A binder for this site on a cyclic nucleotide-binding domain-containing protein from the FCB group had to satisfy two kinds of chemistry at once. The largely helical surface exposed leucine, valine and methionine side chains, which favor burial, among charged and polar groups that need either water or a partner.

Target: MAKDPFWSNLFRRNSEREDELYEILSRVPIFQDLGRREFERVRGILHRRSYSEGEAIVREGDVGVGMYVILAGEVSIVQQGLDGTPLELAVFGPGDFFGDQVLLDESPRTASAITRSPTRAVGFFRPDLLELIERNPRLGLKIVMRLSHMISVRLRQTNRLLKEARDRTRKAEEEAAAAAAEVQATEQPAE

Starting binder: QSFTESPLEKEELKDFLEMTAEFDRLAEEGNGDAAIQVIKDWHEKNGVPKYFEFFKEVALKWLAQ

Modelled complex:
């Protein structure tokens, strides 16, 4: 059965893959509002990666070199707890990203990213960002501006969560102190 | 990722885009010092002053073109 030439042009697989990658990445703030030509330059320095279930994309404590964006699959963000067991902080899926702060500073990874299923991702790494800045400063500036924005948003969200955790701890300590005072009052009768 | 699509995120995005538009306008007028100051003020306002020096280096490379 021969395909109608008109319909085959509408369903080109390479064009569909390029559009799908562009669609996913355009929702990531670092790549937002890139023109088609700017996106192609960035796409040319992205590193595609595939992982089986249970693989570490990054490990806590390692010196990181860049960020990852998940294209497919699920990834658990894990820290080692006080008792040495894994503490799952979040589960990320398609369109989620991590490790973006490493692009601006070279701090160690604060958590591991462990795949929960077969996973495809793209990596965007600091050496490639630095080279992009040298070759195309306008595009580099766009990306660095967006990195600062992403980090600012995360900092504000983290500060809000920390304040909420501190408020819960203070309330729990007040309740424990009140309960302890009540117990002492009942253990010392006036007689 | 930890970001959400809250009304606060929309407001912060609008503020960021306004800053970049002002930077672009000042750069096109040839006022690079004012353009750099807009970026510096944004970093201070948004709690990320430690990244301004890296950003300044990138911006200066762009403005020199």
């Amino acid at each position: 059965m021969a395909k109608d030439p008109f319909w085959s042009n509408l369903f080109r697989r390479n064009s569909e893959r390029e559009d799908e990658l562009y669609e996913i990445l355009s929702r990531v703030p670092i790549f937002q509002d890139l023109g088609r030509r700017e996106f192609e330059r960035v796409r040319g320095i992205l590193h595609r990666r595939s992982y089986s279930e249970g693989e570490a994309i990054v490990r806590e404590g390692d010196v990181g070199v860049g960020m990852y964006v998940i294209l497919a699959g699920e990834v658990s963000i894990v820290q080692q707890g006080l008792d040495g067991t894994p503490l799952e902080l979040a589960v990320f899926g398609p369109g989620d990203f991590f490790g973006d702060q490493v692009l601006l500073d070279e701090s160690p990874r604060t958590a591991s990213a462990i795949t929960r299923s077969p996973t495809r991702a793209v990596g965007f790494f600091r050496p490639d960002l630095l080279e992009l800045i040298e070759r195309n400063p306008r595009l580099g500036l766009k990306i660095v501006m967006r990195l600062s924005h992403m980090i600012s948003v995360r900092l504000r969200q983290t500060n809000r969560l920390l304040k909420e955790a501190r408020d819960r701890t203070r309330k729990a300590e007040e309740e424990a102190a009140a309960a302890a005072a009540e117990v002492q009052a009942t253990e010392q009768p006036a007689e | 990722q930890s970001f959400t699509e809250s009304p606060l995120e929309k407001e912060e995005l609008k503020d960021f885009l306004e800053m970049t538009a002002e930077f672009d306008r000042l750069a096109e007028e040839g006022n690079g010092d004012a353009a750099i100051q807009v970026i510096k003020d944004w970093h201070e306002k948004n709690g990320v002053p430690k990244y301004f020096e890296f950003f300044k280096e990138v911006a200066l490379k762009w403005l020199a073109q």

The 65-residue minibinder laid three helices against a surface that included target Leu141, Met145 and His149. All structures and outcomes here were computed rather than measured, so every statement about binding is a prediction from a modeled interface. Each design was compared with its parent, the best design up to that point, and mutations always refer to the binder.

## Design 1: Positions 2, 3 and 65

The combination of p.Ser2Tyr, p.Phe3Tyr and p.Gln65Val ranked lower than the parent. Binder Phe3 had rested against target Val153, and binder Gln65 against target Pro137. The variant could not be placed reliably, leaving the cause unresolved.

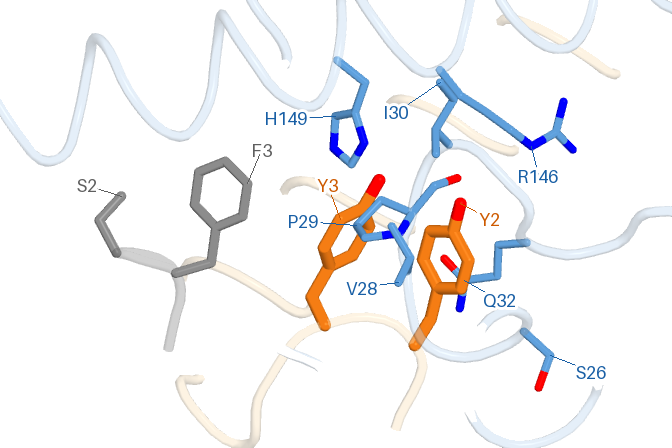
The p.Phe3Tyr and p.Ser2Tyr mutations overlaid on the parent's pose, with old side chains gray, new ones orange and target residues, including Pro29, Gln32 and His149, blue. Each close-up shows one of several predicted models, with close polar atoms joined by dashes; the text follows the consensus of the predictions, so the two can differ.

## Design 2: Positions 1, 16 and 51

Together, p.Gln1Phe, p.Phe16Trp and p.Tyr51Asp were predicted to be deleterious. Binder Tyr51 had hydrogen-bonded to target Gln101 and Asp105 while covering target Leu104 and Ile151. Aspartate would remove the ring and bring like charges together, although no dependable complex emerged to support that explanation.

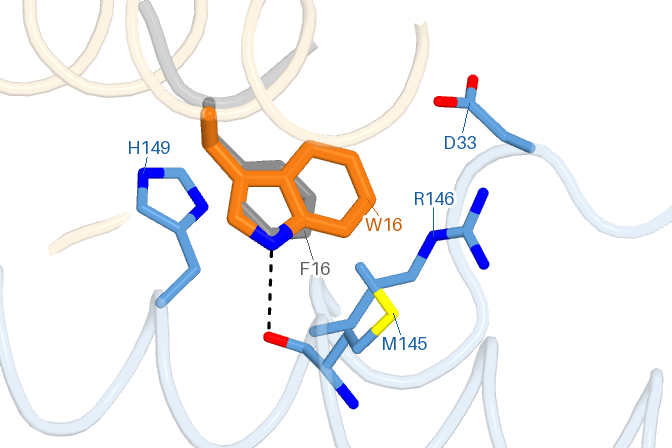
The p.Phe16Trp mutation beside target Met145, Arg146 and His149.

## Design 3: Positions 42, 46 and 61

With p.Trp42Tyr, p.Asn46Glu and p.Lys61Tyr, binding became less likely, by the model. The parent's tryptophan had covered target Ser148 and His149, its asparagine had hydrogen-bonded to target Ser152 and Arg156, and its lysine had paired with target Glu134. Tyrosine could not preserve that salt bridge, but the new arrangement was too uncertain to interpret.

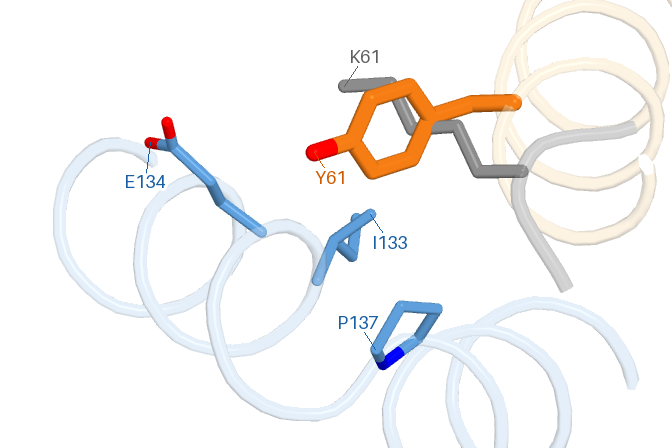
The p.Lys61Tyr mutation near target Ile133, Glu134 and Pro137.

## Design 4: Positions 1, 42 and 51

A lower rank followed p.Gln1Glu, p.Trp42Thr and p.Tyr51Met. Two interface rings were removed, along with the hydroxyl suited to target Gln101 and Asp105. These losses plausibly mattered, though the model offered no trustworthy geometry.

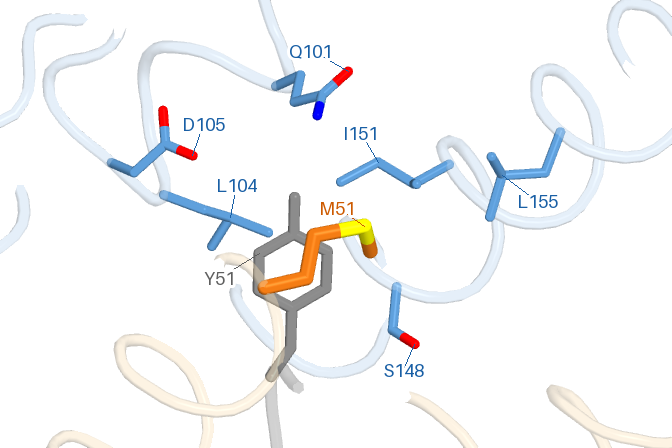
The p.Tyr51Met mutation among target Gln101, Leu104, Asp105 and Ile151.

## Design 5: Positions 3, 23 and 50

The set p.Phe3Trp, p.Phe23Ile and p.Lys50Arg was predicted to be neutral, and the parent was kept. Binder Arg50 preserved the salt bridge to target Asp105. The other two positions gave up their packing against target Val153 and Leu141 without evident net cost.

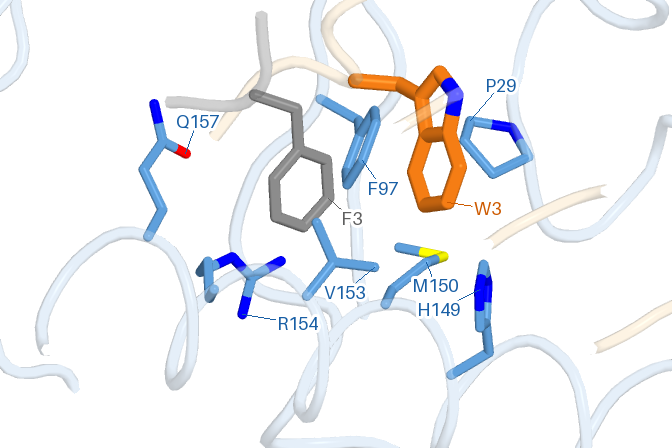
The p.Phe3Trp mutation with target Pro29, Phe97 and Val153.

## Design 6: Positions 1, 4 and 43

Combining p.Gln1Ser, p.Thr4Val and p.His43Phe lowered the ranking. Phenylalanine could not reproduce the hydrogen bond from binder His43 to target Ser148, but with the binder's placement uncertain, no single mutation could be blamed.

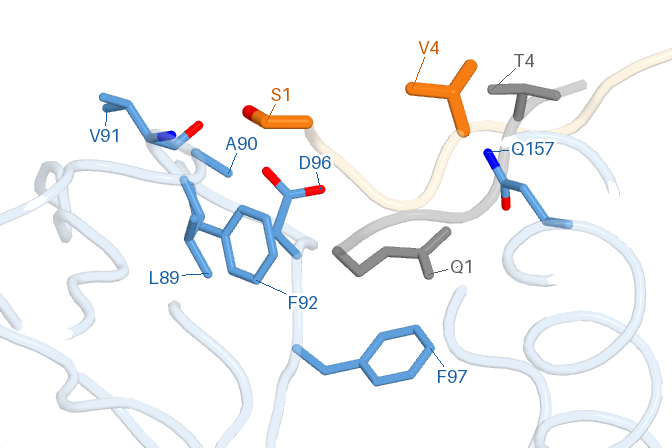
The p.Gln1Ser and p.Thr4Val mutations overlaid on the parent's pose near target Phe92, Asp96 and Phe97.

## Design 7: Positions 1, 9 and 12

The design carrying p.Gln1Ser, p.Glu9Tyr and p.Glu12Ser ranked far higher and became the parent. Whereas binder Glu9 had only grazed target Val153, the tyrosine lay against target Pro29, His149 and Val153 and hydrogen-bonded to target Gln32. Binder position 12 traded a salt bridge with target Arg156 for a hydrogen bond to target His149, and binder Leu8 settled against target Arg156 and Gln157. A ring with a polar tip appeared well suited to this mixed surface, although its contribution was not isolated.

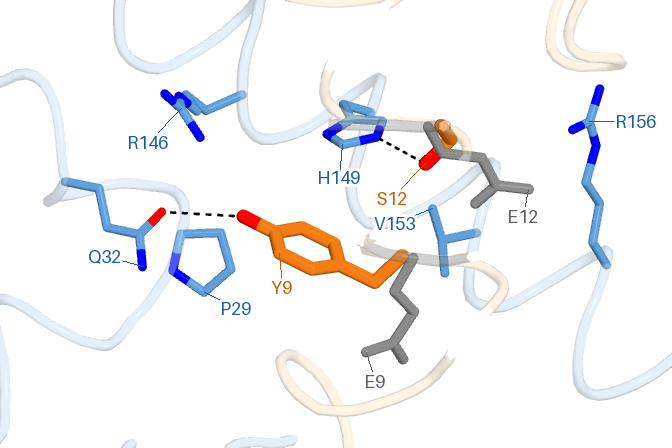
The p.Glu9Tyr and p.Glu12Ser mutations with target Pro29, Gln32, His149, Val153 and Arg156.

## Design 8: Positions 9, 17 and 54

Jointly, p.Tyr9Leu, p.Leu17Tyr and p.Phe54Ile were predicted to be strongly deleterious. Binder Leu9 retained only target Val153, while binder Ile54 kept target Leu104 but lost target Leu130, Ile133 and Val144. New hydrogen bonds from binder Tyr17 to target Asp33 and Arg146 apparently could not offset the loss of two broad rings.

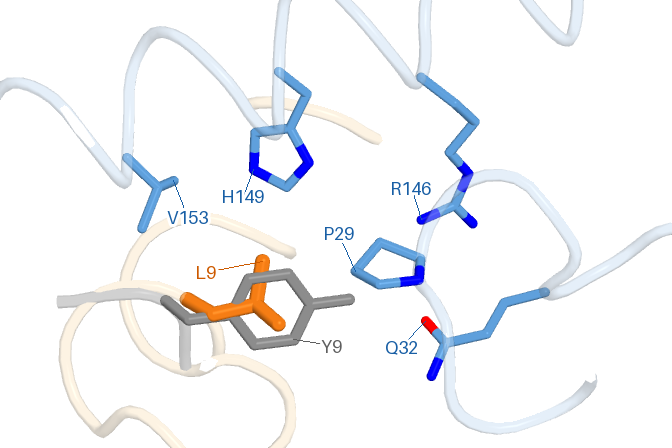
The p.Tyr9Leu mutation beside target Pro29, Gln32, His149 and Val153.

## Design 9: Positions 45 and 55

The ranking hardly moved with p.Lys45Asp and p.Phe55Trp, and neither was retained. Binder position 45 had no persistent partner in either form. The larger ring at binder position 55 met the same target residues as before: Leu141, Val144 and Met145.

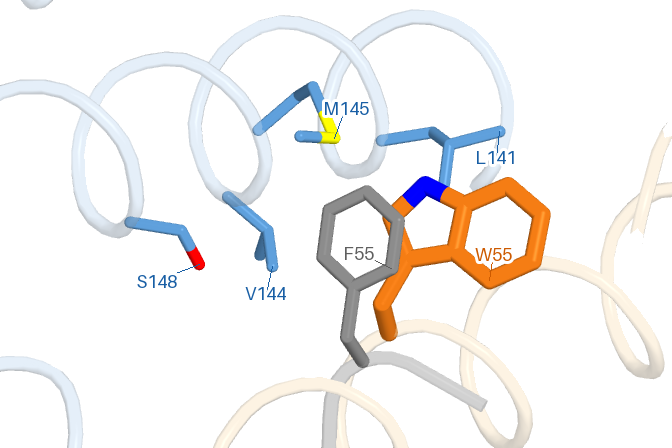
The p.Phe55Trp mutation with target Leu141, Val144 and Met145.

## Design 10: Positions 13, 43 and 58

By the model, p.Leu13Phe, p.His43Met and p.Val58Tyr left binding about as likely, so the parent stood. Binder Phe13 still met target His149, and binder Tyr58 exchanged target Leu141 for target Leu130. The hydrogen bond to target Ser148 and the salt bridge to target Glu134 both disappeared, suggesting that neither was essential here.

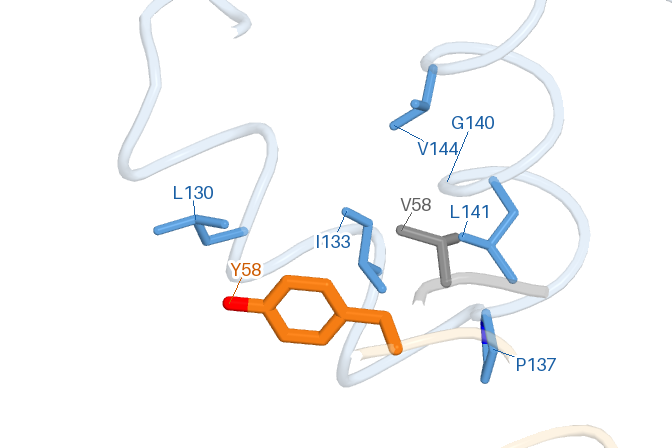
The p.Val58Tyr mutation among target Leu130, Ile133 and Leu141.

## Design 11: Positions 8, 16 and 47

The mutations p.Leu8Val, p.Phe16Trp and p.Gly47Ile together ranked lower. Binder Trp16 added a hydrogen bond to the backbone of target Met145, and binder Ile47 reached target Leu155. However, binder position 8 swapped target Arg160 for target Val153, and binder Tyr9 and Tyr51 lost packing against target Pro29 and Asp105, respectively. The local gains may have come at the expense of the wider fit.

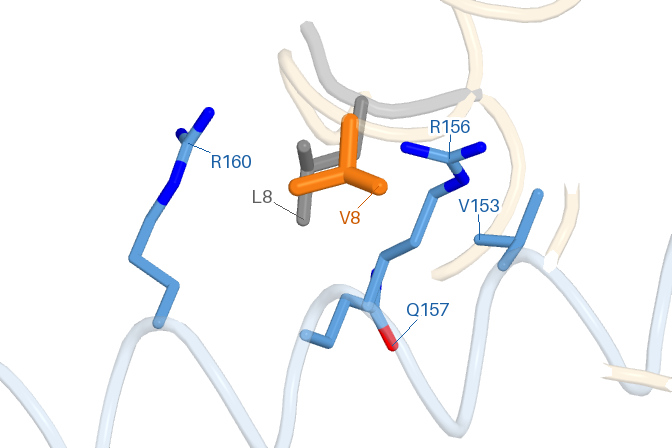
The p.Leu8Val mutation near target Val153, Arg156, Gln157 and Arg160.

## Design 12: Positions 59 and 62

Pairing p.Ala59Gly with p.Trp62Phe made binding far less likely, by the model. Both positions lost contact with target Leu141, and the phenylalanine merely brushed target Arg138, where tryptophan had covered both it and target Pro137. Glycine may also have destabilized the binder's third helix.

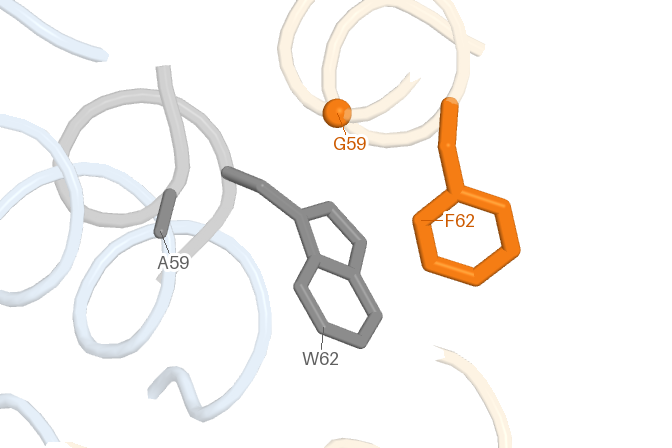
The p.Trp62Phe and p.Ala59Gly mutations, with the parent overlaid on the new pose and no target residue near enough to draw.

## Design 13: Positions 2, 13 and 50

A far lower rank resulted from p.Ser2Asp, p.Leu13Pro and p.Lys50Arg. The binder shifted, its Phe3 left target Pro29, Phe97 and Met150, and the salt bridge to target Asp105 was lost. Proline still touched target His149, but it lacks the backbone hydrogen needed within a helix. It was the likeliest cause, since the same arginine had been tolerated in design 5.

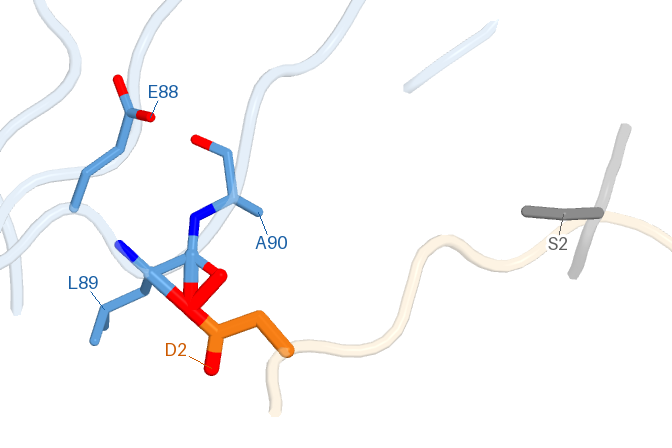
The p.Ser2Asp mutation near target Glu88, Leu89 and Ala90, with the parent overlaid on the new pose.

## Design 14: Positions 9 and 16

The pair p.Tyr9Asn and p.Phe16Tyr was predicted to be strongly deleterious. Binder Asn9 held none of the former tyrosine's contacts, whereas binder Tyr16 kept its neighbors and added a hydrogen bond to the backbone of target Arg146. This pointed to position 9, where polarity alone seemed insufficient.

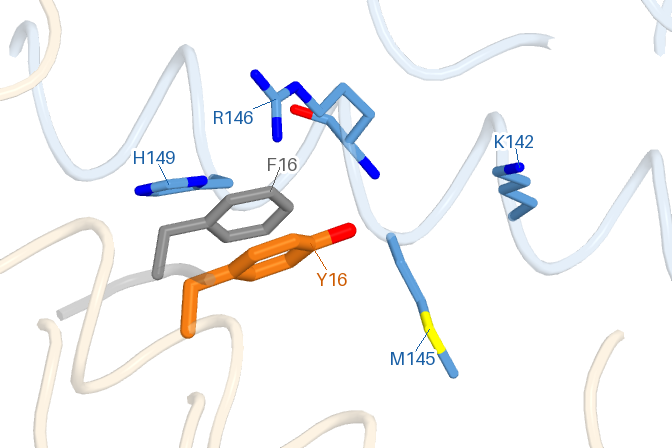
The p.Phe16Tyr mutation beside target Met145, Arg146 and His149.

## Design 15: Positions 4 and 16

When p.Thr4Ile accompanied p.Phe16Tyr, the predicted effect was neutral and the parent remained. Binder Ile4 added contact with target Arg27, and binder Tyr16 repeated its hydrogen bond. Tolerance of that tyrosine strengthened the inference that design 14 had suffered from losing binder Tyr9.

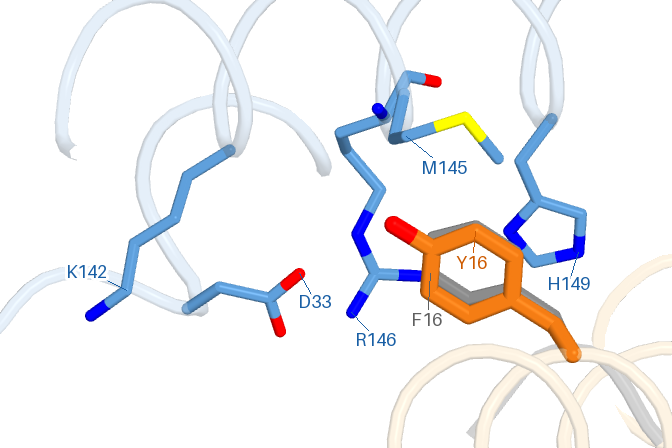
The p.Phe16Tyr mutation with target Asp33, Met145, Arg146 and His149.

## Design 16: Positions 55 and 62

Together, p.Phe55Ala and p.Trp62His were predicted to be beneficial, and both were carried forward. Binder Ala55 only skimmed target Leu141, Val144 and Met145, while binder His62 kept target Pro137 and Arg138 but released target Leu141. Binder Met19 and His43 gained contact with target Met145. Smaller side chains may have let the helices settle differently, but the contacts did not fully explain the gain.

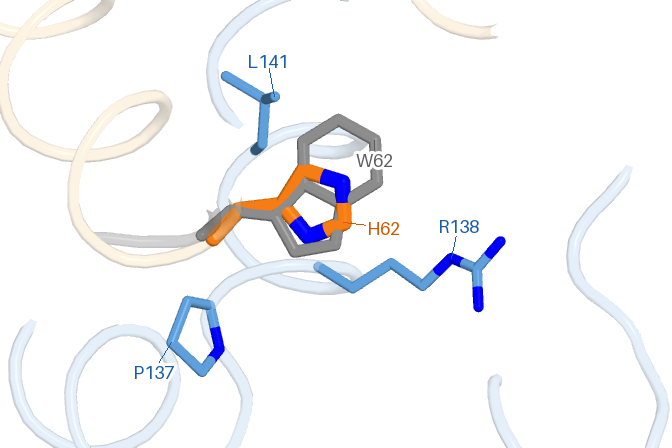
The p.Trp62His mutation near target Pro137, Arg138 and Leu141.

## Design 17: Positions 8, 43 and 62

The design with p.Leu8Ile, p.His43Phe and p.His62Arg ranked about level with its parent and was set aside. Binder Ile8 added target Val153, and binder Phe43 kept its packing without the hydrogen bond. Binder Arg62 reached target Leu141 but put positive charge near target Arg138, so gains and costs may have canceled.

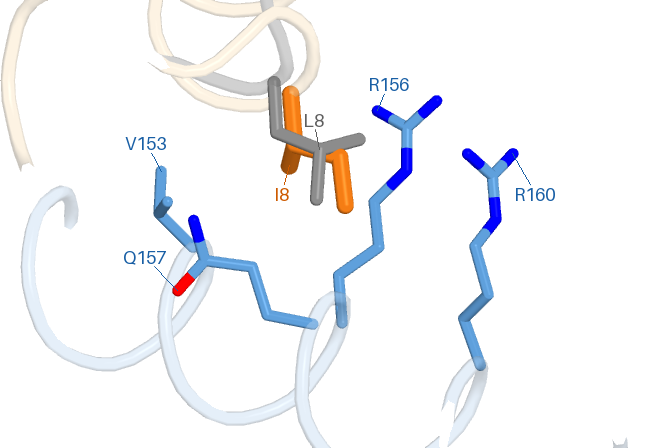
The p.Leu8Ile mutation beside target Val153, Arg156 and Gln157.

## Design 18: Positions 37, 43 and 48

Little change was predicted for p.Gln37Lys, p.His43Phe and p.Val48Ile, which were not adopted. Binder position 37 stayed out of steady contact, and binder Ile48 exchanged target Ile151 for target Ser148. Binder Phe43 again covered target Met145 and Ser148, suggesting that packing sufficed there in this parent.

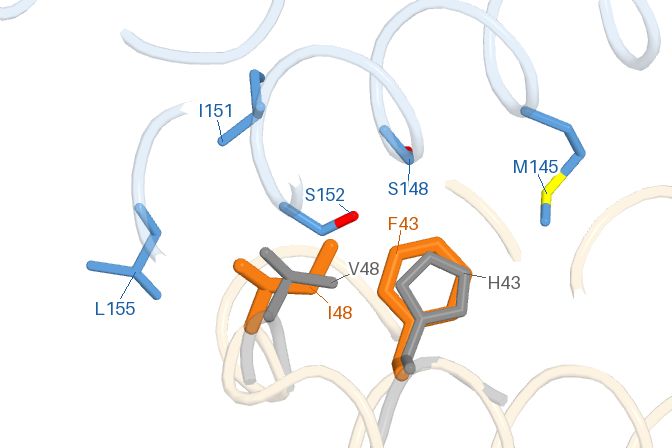
The p.Val48Ile and p.His43Phe mutations among target Met145, Ser148, Ile151 and Ser152.

## What the site favored

Design 16 was the best overall, ranking far above the start with a confidently predicted interface. It carried p.Gln1Ser, p.Glu9Tyr, p.Glu12Ser, p.Phe55Ala and p.Trp62His.

Final binder: SSFTESPLYKESLKDFLEMTAEFDRLAEEGNGDAAIQVIKDWHEKNGVPKYFEFAKEVALKHLAQ

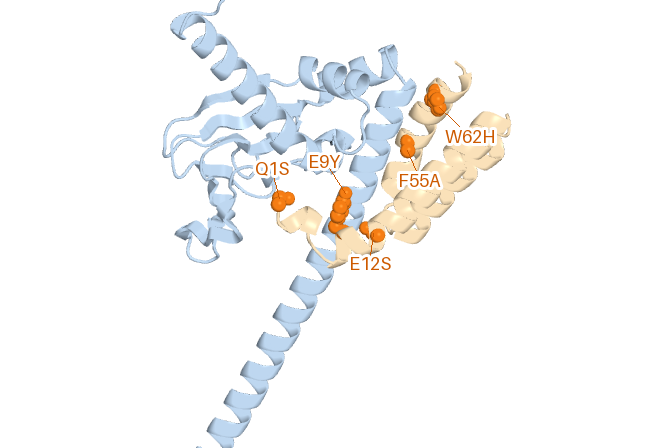
The whole final complex, with the target pale blue, the binder pale orange and side chains that differ from the start as orange spheres.

Because mutations came in groups, preferences at single positions remained inferences. The predictions most clearly favored tyrosine at binder position 9, covering target Pro29, His149 and Val153 and hydrogen-bonding to target Gln32, accompanied by a small polar residue at binder position 12. Binder Phe3, Phe16, Trp42 and Phe54 supplied broad aromatic packing, while binder Lys50 and Tyr51 offered a positive charge and a hydroxyl to target Asp105.

Bulk was not favored everywhere: alanine at binder position 55 served well alongside histidine at 62, and extra hydrogen bonds did not reliably raise the ranking. The predictions disfavored designs that removed the rings at binder positions 9, 51 or 54, or that put proline or glycine into the binder's helices at positions 13 and 59, respectively.